Researcher: The target is a Zn-ribbon domain-containing OB-fold protein from Bacillaceae.

Target sequence: MSNKTKNMHKDIVTDYYWEHCKKEKLIIQYCNDCKRYQYPPNLLCRHCLSKEITWKESDGSGEIYSYSVVHRPPSAFFKPFVPYVVSLVKLEEGVMMESWIINGLDKESSLQIGTRVKLAFKDFESYKLPVFEITDSAGWE

Starting minibinder: DELFYFFKAARELFSYLDSPKLRALAIKAIAFEQSGAKSPSDVEFKSKDYPDDNDDDDGGGGGYDEDEFNMILSLLREKLKKFMAKQ

Predicted complex (target, then binder):
Amino acid sequence: MSNKTKNMHKDIVTDYYWEHCKKEKLIIQYCNDCKRYQYPPNLLCRHCLSKEITWKESDGSGEIYSYSVVHRPPSAFFKPFVPYVVSLVKLEEGVMMESWIINGLDKESSLQIGTRVKLAFKDFESYKLPVFEITDSAGWE
Amino acid sequence: DELFYFFKAARELFSYLDSPKLRALAIKAIAFEQSGAKSPSDVEFKSKDYPDDNDDDDGGGGGYDEDEFNMILSLLREKLKKFMAKQ
């Protein structure tokens, strides 16, 4: 395959992911040969180079692995969203993805490494962004 | 949209950064770039791979490799330039 063909296939994989976000579905790849999930999407398994990759919908459950707080807007577009929490979220499936913790400052006392989070989607005019929320509900209820 | 460009750049970084340690530093680099802070130490950062119980005034988690951070920041800026050049 040429590099042009590989790049076109990579673009299709990326578009497929974002199209599912518009339907409020977070899909992640699973390698049927090595039995591991992977993120970001690719044409091959990053672990064993297999082509036996399928898409599976994530439950959207995970925990905060790392975070930073952004206080100043980098552009006028971000001005209404600051301050906000940028995070690396470890999903139950074992992959780690970048995300926005939309209630991170509302729940600042709960904002810590290992805090449980749940998938949500933030609606913009032309797209939906997968984001995460700190969950208040403990197992005691 | 600008938000898509930012997260698209982050996803491209993750194609090169497999380890949780490096991905956590990428989150710090993203926040640094988005915040306009003058120094990476001014960016609030907490990570499982960079524990530091004195992080309130330090501007980030302790013990990260500055050379690794600067490499990641350079990669991030490269990806952002590509997306912004299409504007």

Modeller: All structures and binding changes here are computed, not measured.

Researcher: Tell me if p.Ala10His in the binder compromises binding.

Modeller: It doesn't; it is predicted to strengthen it. Ala10, in the first helix, rests against target Glu98. Histidine keeps that contact and adds a hydrogen bond to the same acidic residue, which plausibly explains the gain. This variant becomes the working design.

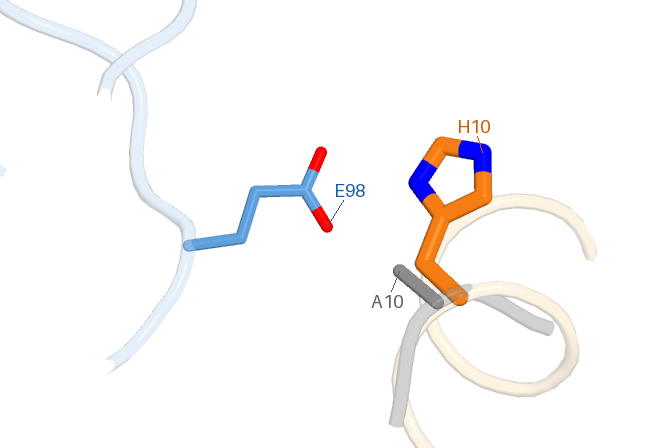
The p.Ala10His site with target Glu98, showing the old side chain in gray, the new one in orange and the target in blue. Dashes in these pictures mark polar contacts in a single prediction; the text goes by what most predictions agree on, which may be fewer bonds.

Researcher: Does binding survive p.Asp1Leu + p.Phe6Tyr + p.Ser47Asn intact?

Modeller: No, predicted binding weakens sharply. Binder residue 1, at the tip, only grazes the target either way. Residue 6, in the first helix, still meets target Pro74 and Phe78, and residue 47, in the strand, still meets target Ser66. These contacts don't explain the loss or single out a mutation. All three are dropped.

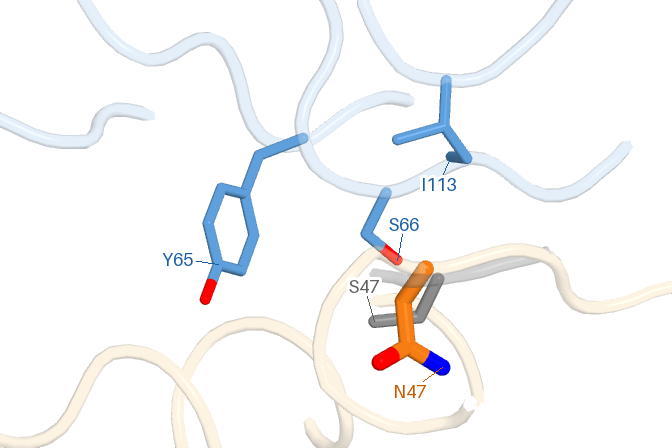
The p.Ser47Asn site with target Tyr65, Ser66 and Ile113.

Researcher: Is binding to the target preserved in the p.Glu44Leu variant?

Modeller: No, it's greatly reduced in the prediction. Glu44, in the loop before the binder's strand, touches target Val69 and makes a backbone hydrogen bond to target Ser68. Leucine has no lasting contact, and binder Lys46 also loses its backbone pairing with target Tyr67. The strand seems to come loose, so Glu44 stays.

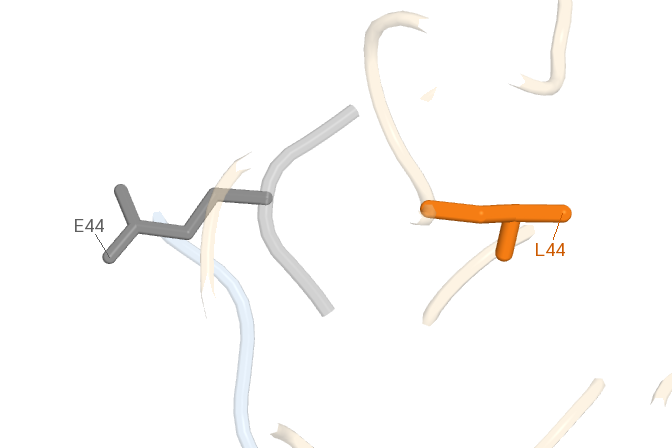
The p.Glu44Leu site, with the old binder laid onto the new pose.

Researcher: Is p.Glu2Ile expected to be affinity-enhancing or affinity-reducing?

Modeller: Expected to be enhancing. Glu2, at the start of the first helix, hydrogen-bonds to target Ser75 and lies against target Phe77. Isoleucine keeps only the Phe77 contact, while binder Leu3 gains one with target Phe81. This aromatic patch probably suits a hydrocarbon better than a charge. The mutation joins the working design.

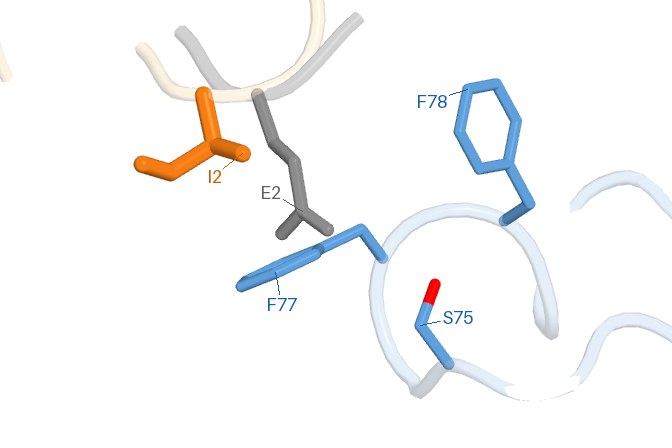
The p.Glu2Ile site with target Ser75, Phe77 and Phe78.

Researcher: How does the p.Gln34Glu variant stack up against the working design on binding?

Modeller: Roughly level, as modelled. In the second helix, glutamate keeps glutamine's contact with target Phe78 and adds a hydrogen bond to target Tyr84. Elsewhere, binder Lys48 loses its salt bridge to target Glu63. The mutation isn't kept.

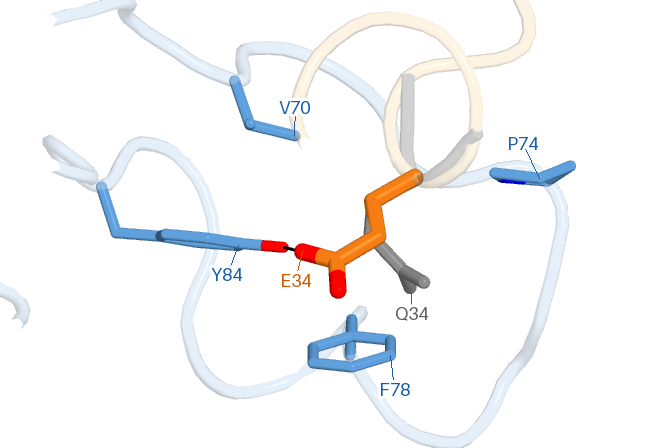
The p.Gln34Glu site with target Val70, Pro74, Phe78 and Tyr84.

Researcher: Tell me if p.Phe6Tyr alone compromises binding.

Modeller: No, predicted binding is intact. The ring loses contact with target Phe77 but stays against Phe78, so the added hydroxyl appears tolerable. That suggests the earlier triple suffered from its other mutations or their combination, although the background now differs. The working design is unchanged.

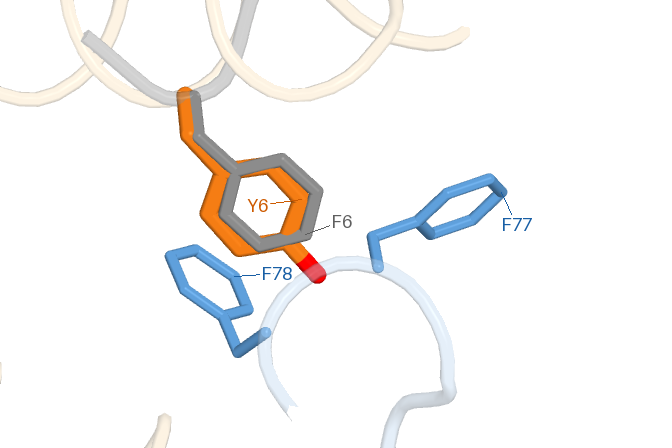
The p.Phe6Tyr site with target Phe77 and Phe78.

Researcher: Does binding survive p.Glu12Asp intact?

Modeller: Yes, it is computed to stay about the same. Glu12, in the first helix, only brushes target Lys10, whereas the shorter aspartate forms a salt bridge with it. Such bridges often add little where water competes for the charges, which may apply here. Glu12 stays.

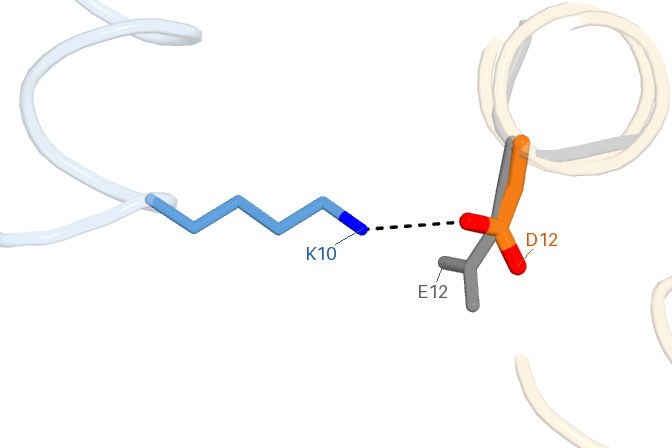
The p.Glu12Asp site with target Lys10.

Researcher: Is binding preserved in the p.Lys46Val variant?

Modeller: No, it's predicted to be reduced. Like lysine, valine at this strand position pairs with the backbone of target Tyr67 and sits against Tyr67 and Ile113, so the local contacts don't explain the drop. Losses elsewhere may contribute, including binder His10's hydrogen bond to target Glu98. Lys46 stays.

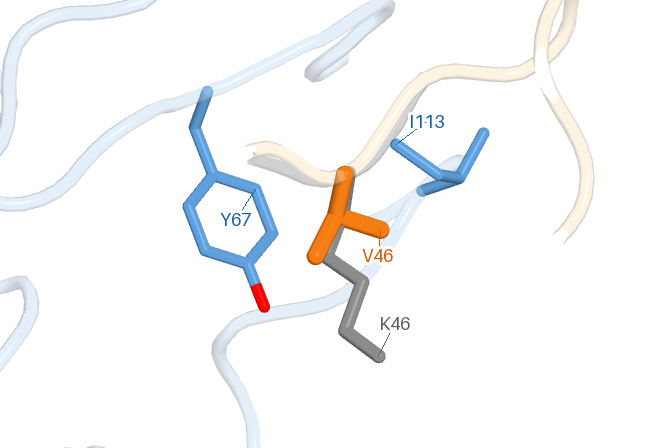
The p.Lys46Val site with target Tyr67 and Ile113.

Researcher: Is p.Phe45Ile + p.Lys46Met + p.Lys48Val expected to enhance or reduce affinity?

Modeller: Expected to reduce it. In the binder's strand, Ile45 meets target Tyr67, which phenylalanine only skims, but Met46 loses lysine's contact with target Ile113. In the following loop, Val48 gives up both the salt bridge to target Glu63 and the backbone pairing with target Tyr65. Poorer pairing may matter, but no mutation can be blamed alone, and none is kept.

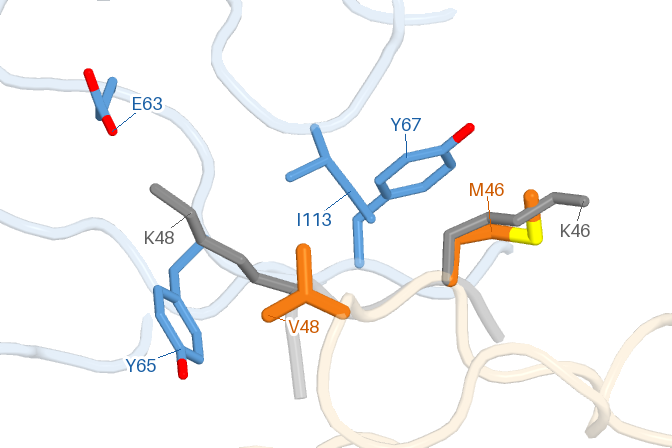
The p.Lys46Met + p.Lys48Val sites with target Glu63, Tyr65, Tyr67 and Ile113.

Researcher: How does p.Phe6Tyr + p.Arg11Met + p.Phe14Met stack up against the working design?

Modeller: Ahead of it on predicted binding. All three lie in the first helix. Arg11 touches target Tyr17, Tyr39 and Pro41 and hydrogen-bonds to Tyr39. Methionine loses that bond but extends the contacts to target Trp18 and Pro40, and a flexible nonpolar chain plausibly fits these rings better. Binder Met14 keeps target Pro40 and Glu98 but loses Leu88, while binder Tyr6 again keeps target Phe78. Binder His10 loses its hold on target Glu98.

Since p.Phe6Tyr alone is neutral, the gain probably involves one or both methionines. All three mutations enter the working design.

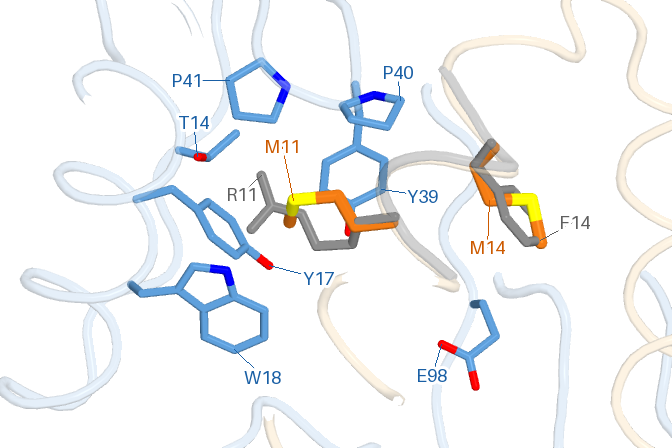
The p.Arg11Met + p.Phe14Met sites with target Thr14, Tyr17, Trp18, Tyr39, Pro40, Pro41 and Glu98.

Researcher: Tell me if p.Asp49Ala compromises binding.

Modeller: No, modelled binding is about the same. Asp49, in the loop after the strand, touches target Tyr65 and hydrogen-bonds to it. Alanine keeps the contact without the bond, so that bond looks dispensable. With no gain, Asp49 stays.

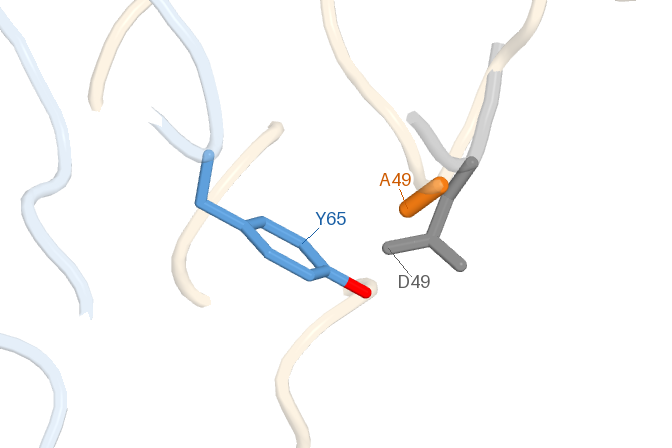
The p.Asp49Ala site with target Tyr65.

Researcher: Does binding survive p.Gln34Glu + p.Glu44Tyr + p.Glu66Leu intact?

Modeller: Yes, intact but no better in the prediction. Binder Glu34 keeps target Phe78 and Tyr84 and adds Val70. Binder residue 66, in the third helix, has no stable contact either way. Tyr44 loses glutamate's hydrogen bond to target His71, gains one to Tyr67, and retains the Ser68 and Val69 contacts that leucine loses. Binder position 44 therefore seems to depend more on staying seated than on its charge. None is carried forward.

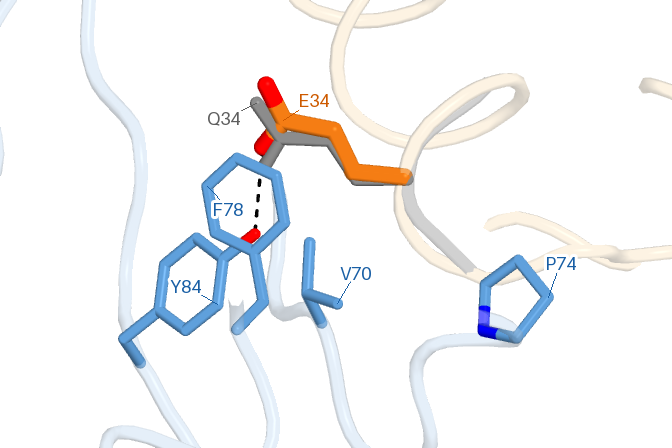
The p.Gln34Glu site with target Val70, Pro74, Phe78 and Tyr84.

Researcher: Is binding preserved in the p.Tyr5Ala variant?

Modeller: Yes, essentially preserved, as computed. Neither side chain at this first-helix position engages the target consistently, which probably explains why removing the ring matters so little. Tyr5 stays.

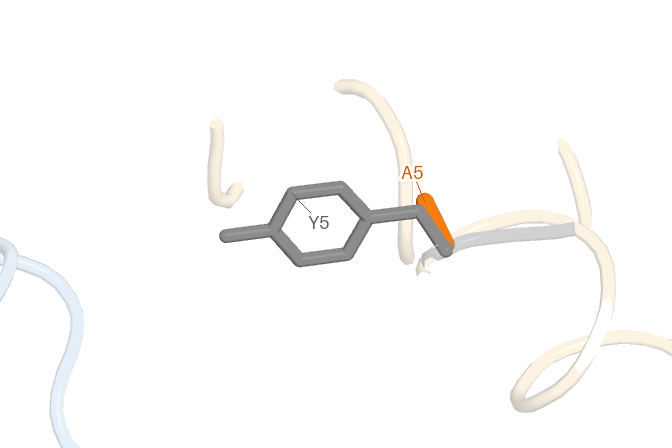
The p.Tyr5Ala site on the binder.

Researcher: Is p.Arg23Gln expected to be affinity-enhancing or affinity-reducing?

Modeller: Expected to be neither. Arg23, in the second helix, hydrogen-bonds to the backbone of target Tyr39 and Met96, but sits near another positive charge, target Arg46. Glutamine removes both the bonds and the like-charge pairing while still touching target Leu88. The effects may cancel, and Arg23 stays.

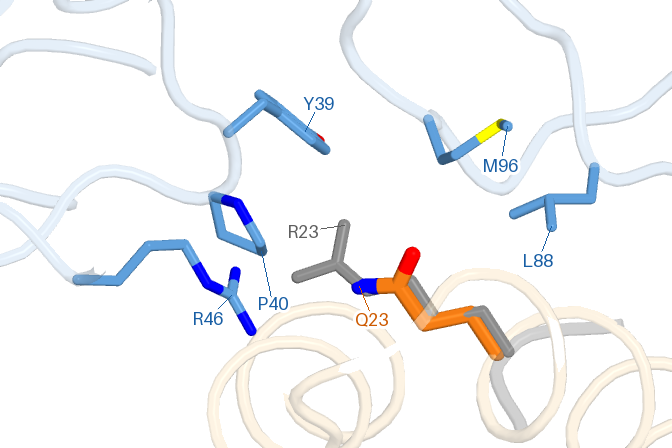
The p.Arg23Gln site with target Tyr39, Pro40, Arg46, Leu88 and Met96.

Researcher: How does the p.Phe4Met variant compare with the working design?

Modeller: Roughly level on predicted binding. At this first-helix position, methionine lies against target Trp18 and Tyr127 as phenylalanine does, although a backbone hydrogen bond to Tyr127 goes. Nonpolar bulk seems sufficient without a ring. The mutation isn't kept.

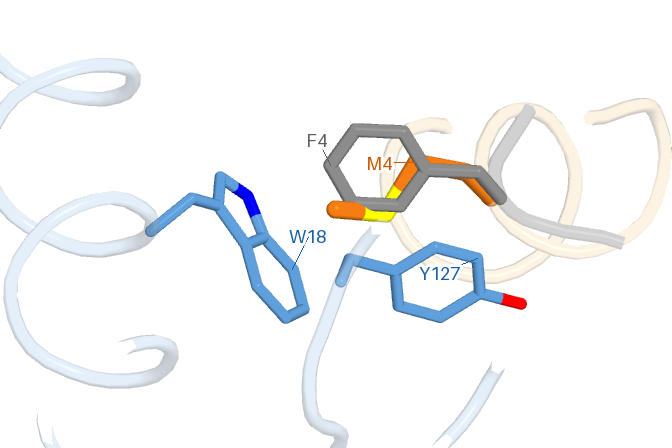
The p.Phe4Met site with target Trp18 and Tyr127.

Researcher: Tell me if p.Gln34Glu alone compromises binding in the present working design.

Modeller: No, binding is predicted to hold steady. Here glutamine already touches target Phe78 and hydrogen-bonds to target Tyr84, and glutamate does the same. The charge apparently adds nothing, so Gln34 stays.

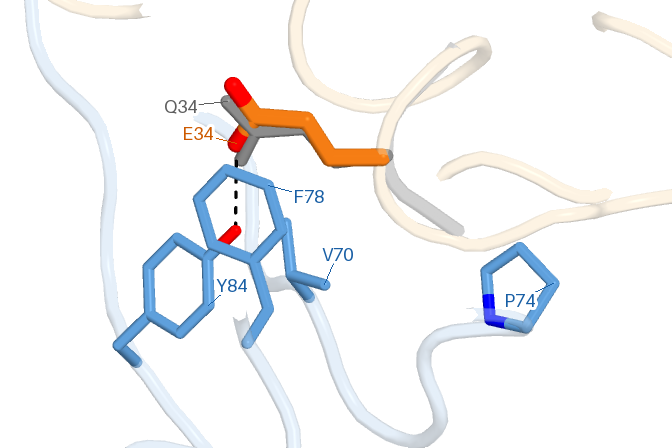
The p.Gln34Glu site with target Val70, Pro74, Phe78 and Tyr84.

Researcher: Does binding survive p.Asp49Val intact?

Modeller: Yes, it is essentially unchanged in the prediction. Like alanine, valine touches target Tyr65 without aspartate's hydrogen bond. In both variants binder Ser47 gains a hydrogen bond to target Ser66, which may compensate. The mutation isn't kept.

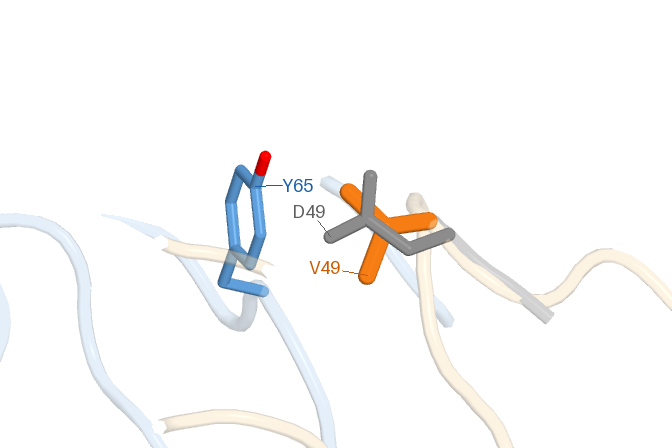
The p.Asp49Val site with target Tyr65.

Researcher: Which design comes out best overall?

Modeller: The one carrying p.Glu2Ile + p.Phe6Tyr + p.Ala10His + p.Arg11Met + p.Phe14Met. Its predicted binding is far better than the starting design's, and its interface is modelled with confidence.

Final sequence: DILFYYFKAHMELMSYLDSPKLRALAIKAIAFEQSGAKSPSDVEFKSKDYPDDNDDDDGGGGGYDEDEFNMILSLLREKLKKFMAKQ

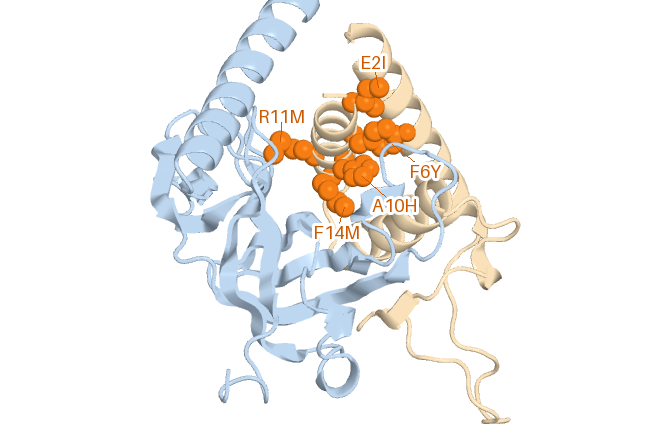
The whole final complex, with the target in pale blue, the binder in pale orange and the side chains that differ from the start as orange spheres.

Researcher: What does this target want from a binder?

Modeller: The predictions favor a largely nonpolar face on the first helix. Binder Ile2, Leu3 and Tyr6 cover the patch around target Phe77 and Phe78, binder Phe4 and Phe7 meet target Trp18 and Tyr127, and the methionines at 11 and 14 gather around target Pro40. Histidine at 10 is favored over alanine when introduced, though its hydrogen bond doesn't persist.

In the second helix, binder Pro20 and Ile27, neither of them varied, supply nonpolar contacts. Position 23 accepts arginine or glutamine, and position 34 glutamine or glutamate.

The predictions also favor keeping binder residues 44 to 48 aligned with target Tyr65 to Ser68 through backbone hydrogen bonds, with glutamate or possibly tyrosine at 44 and the lysines left at 46 and 48. They disfavor leucine at 44, valine at 46, combined hydrophobic replacements along that stretch, and the combination containing Leu1 and Asn47. Binder positions 5, 12 and 49 tolerate the changes tried, and an extra hydrogen bond or salt bridge does not by itself ensure better predicted binding.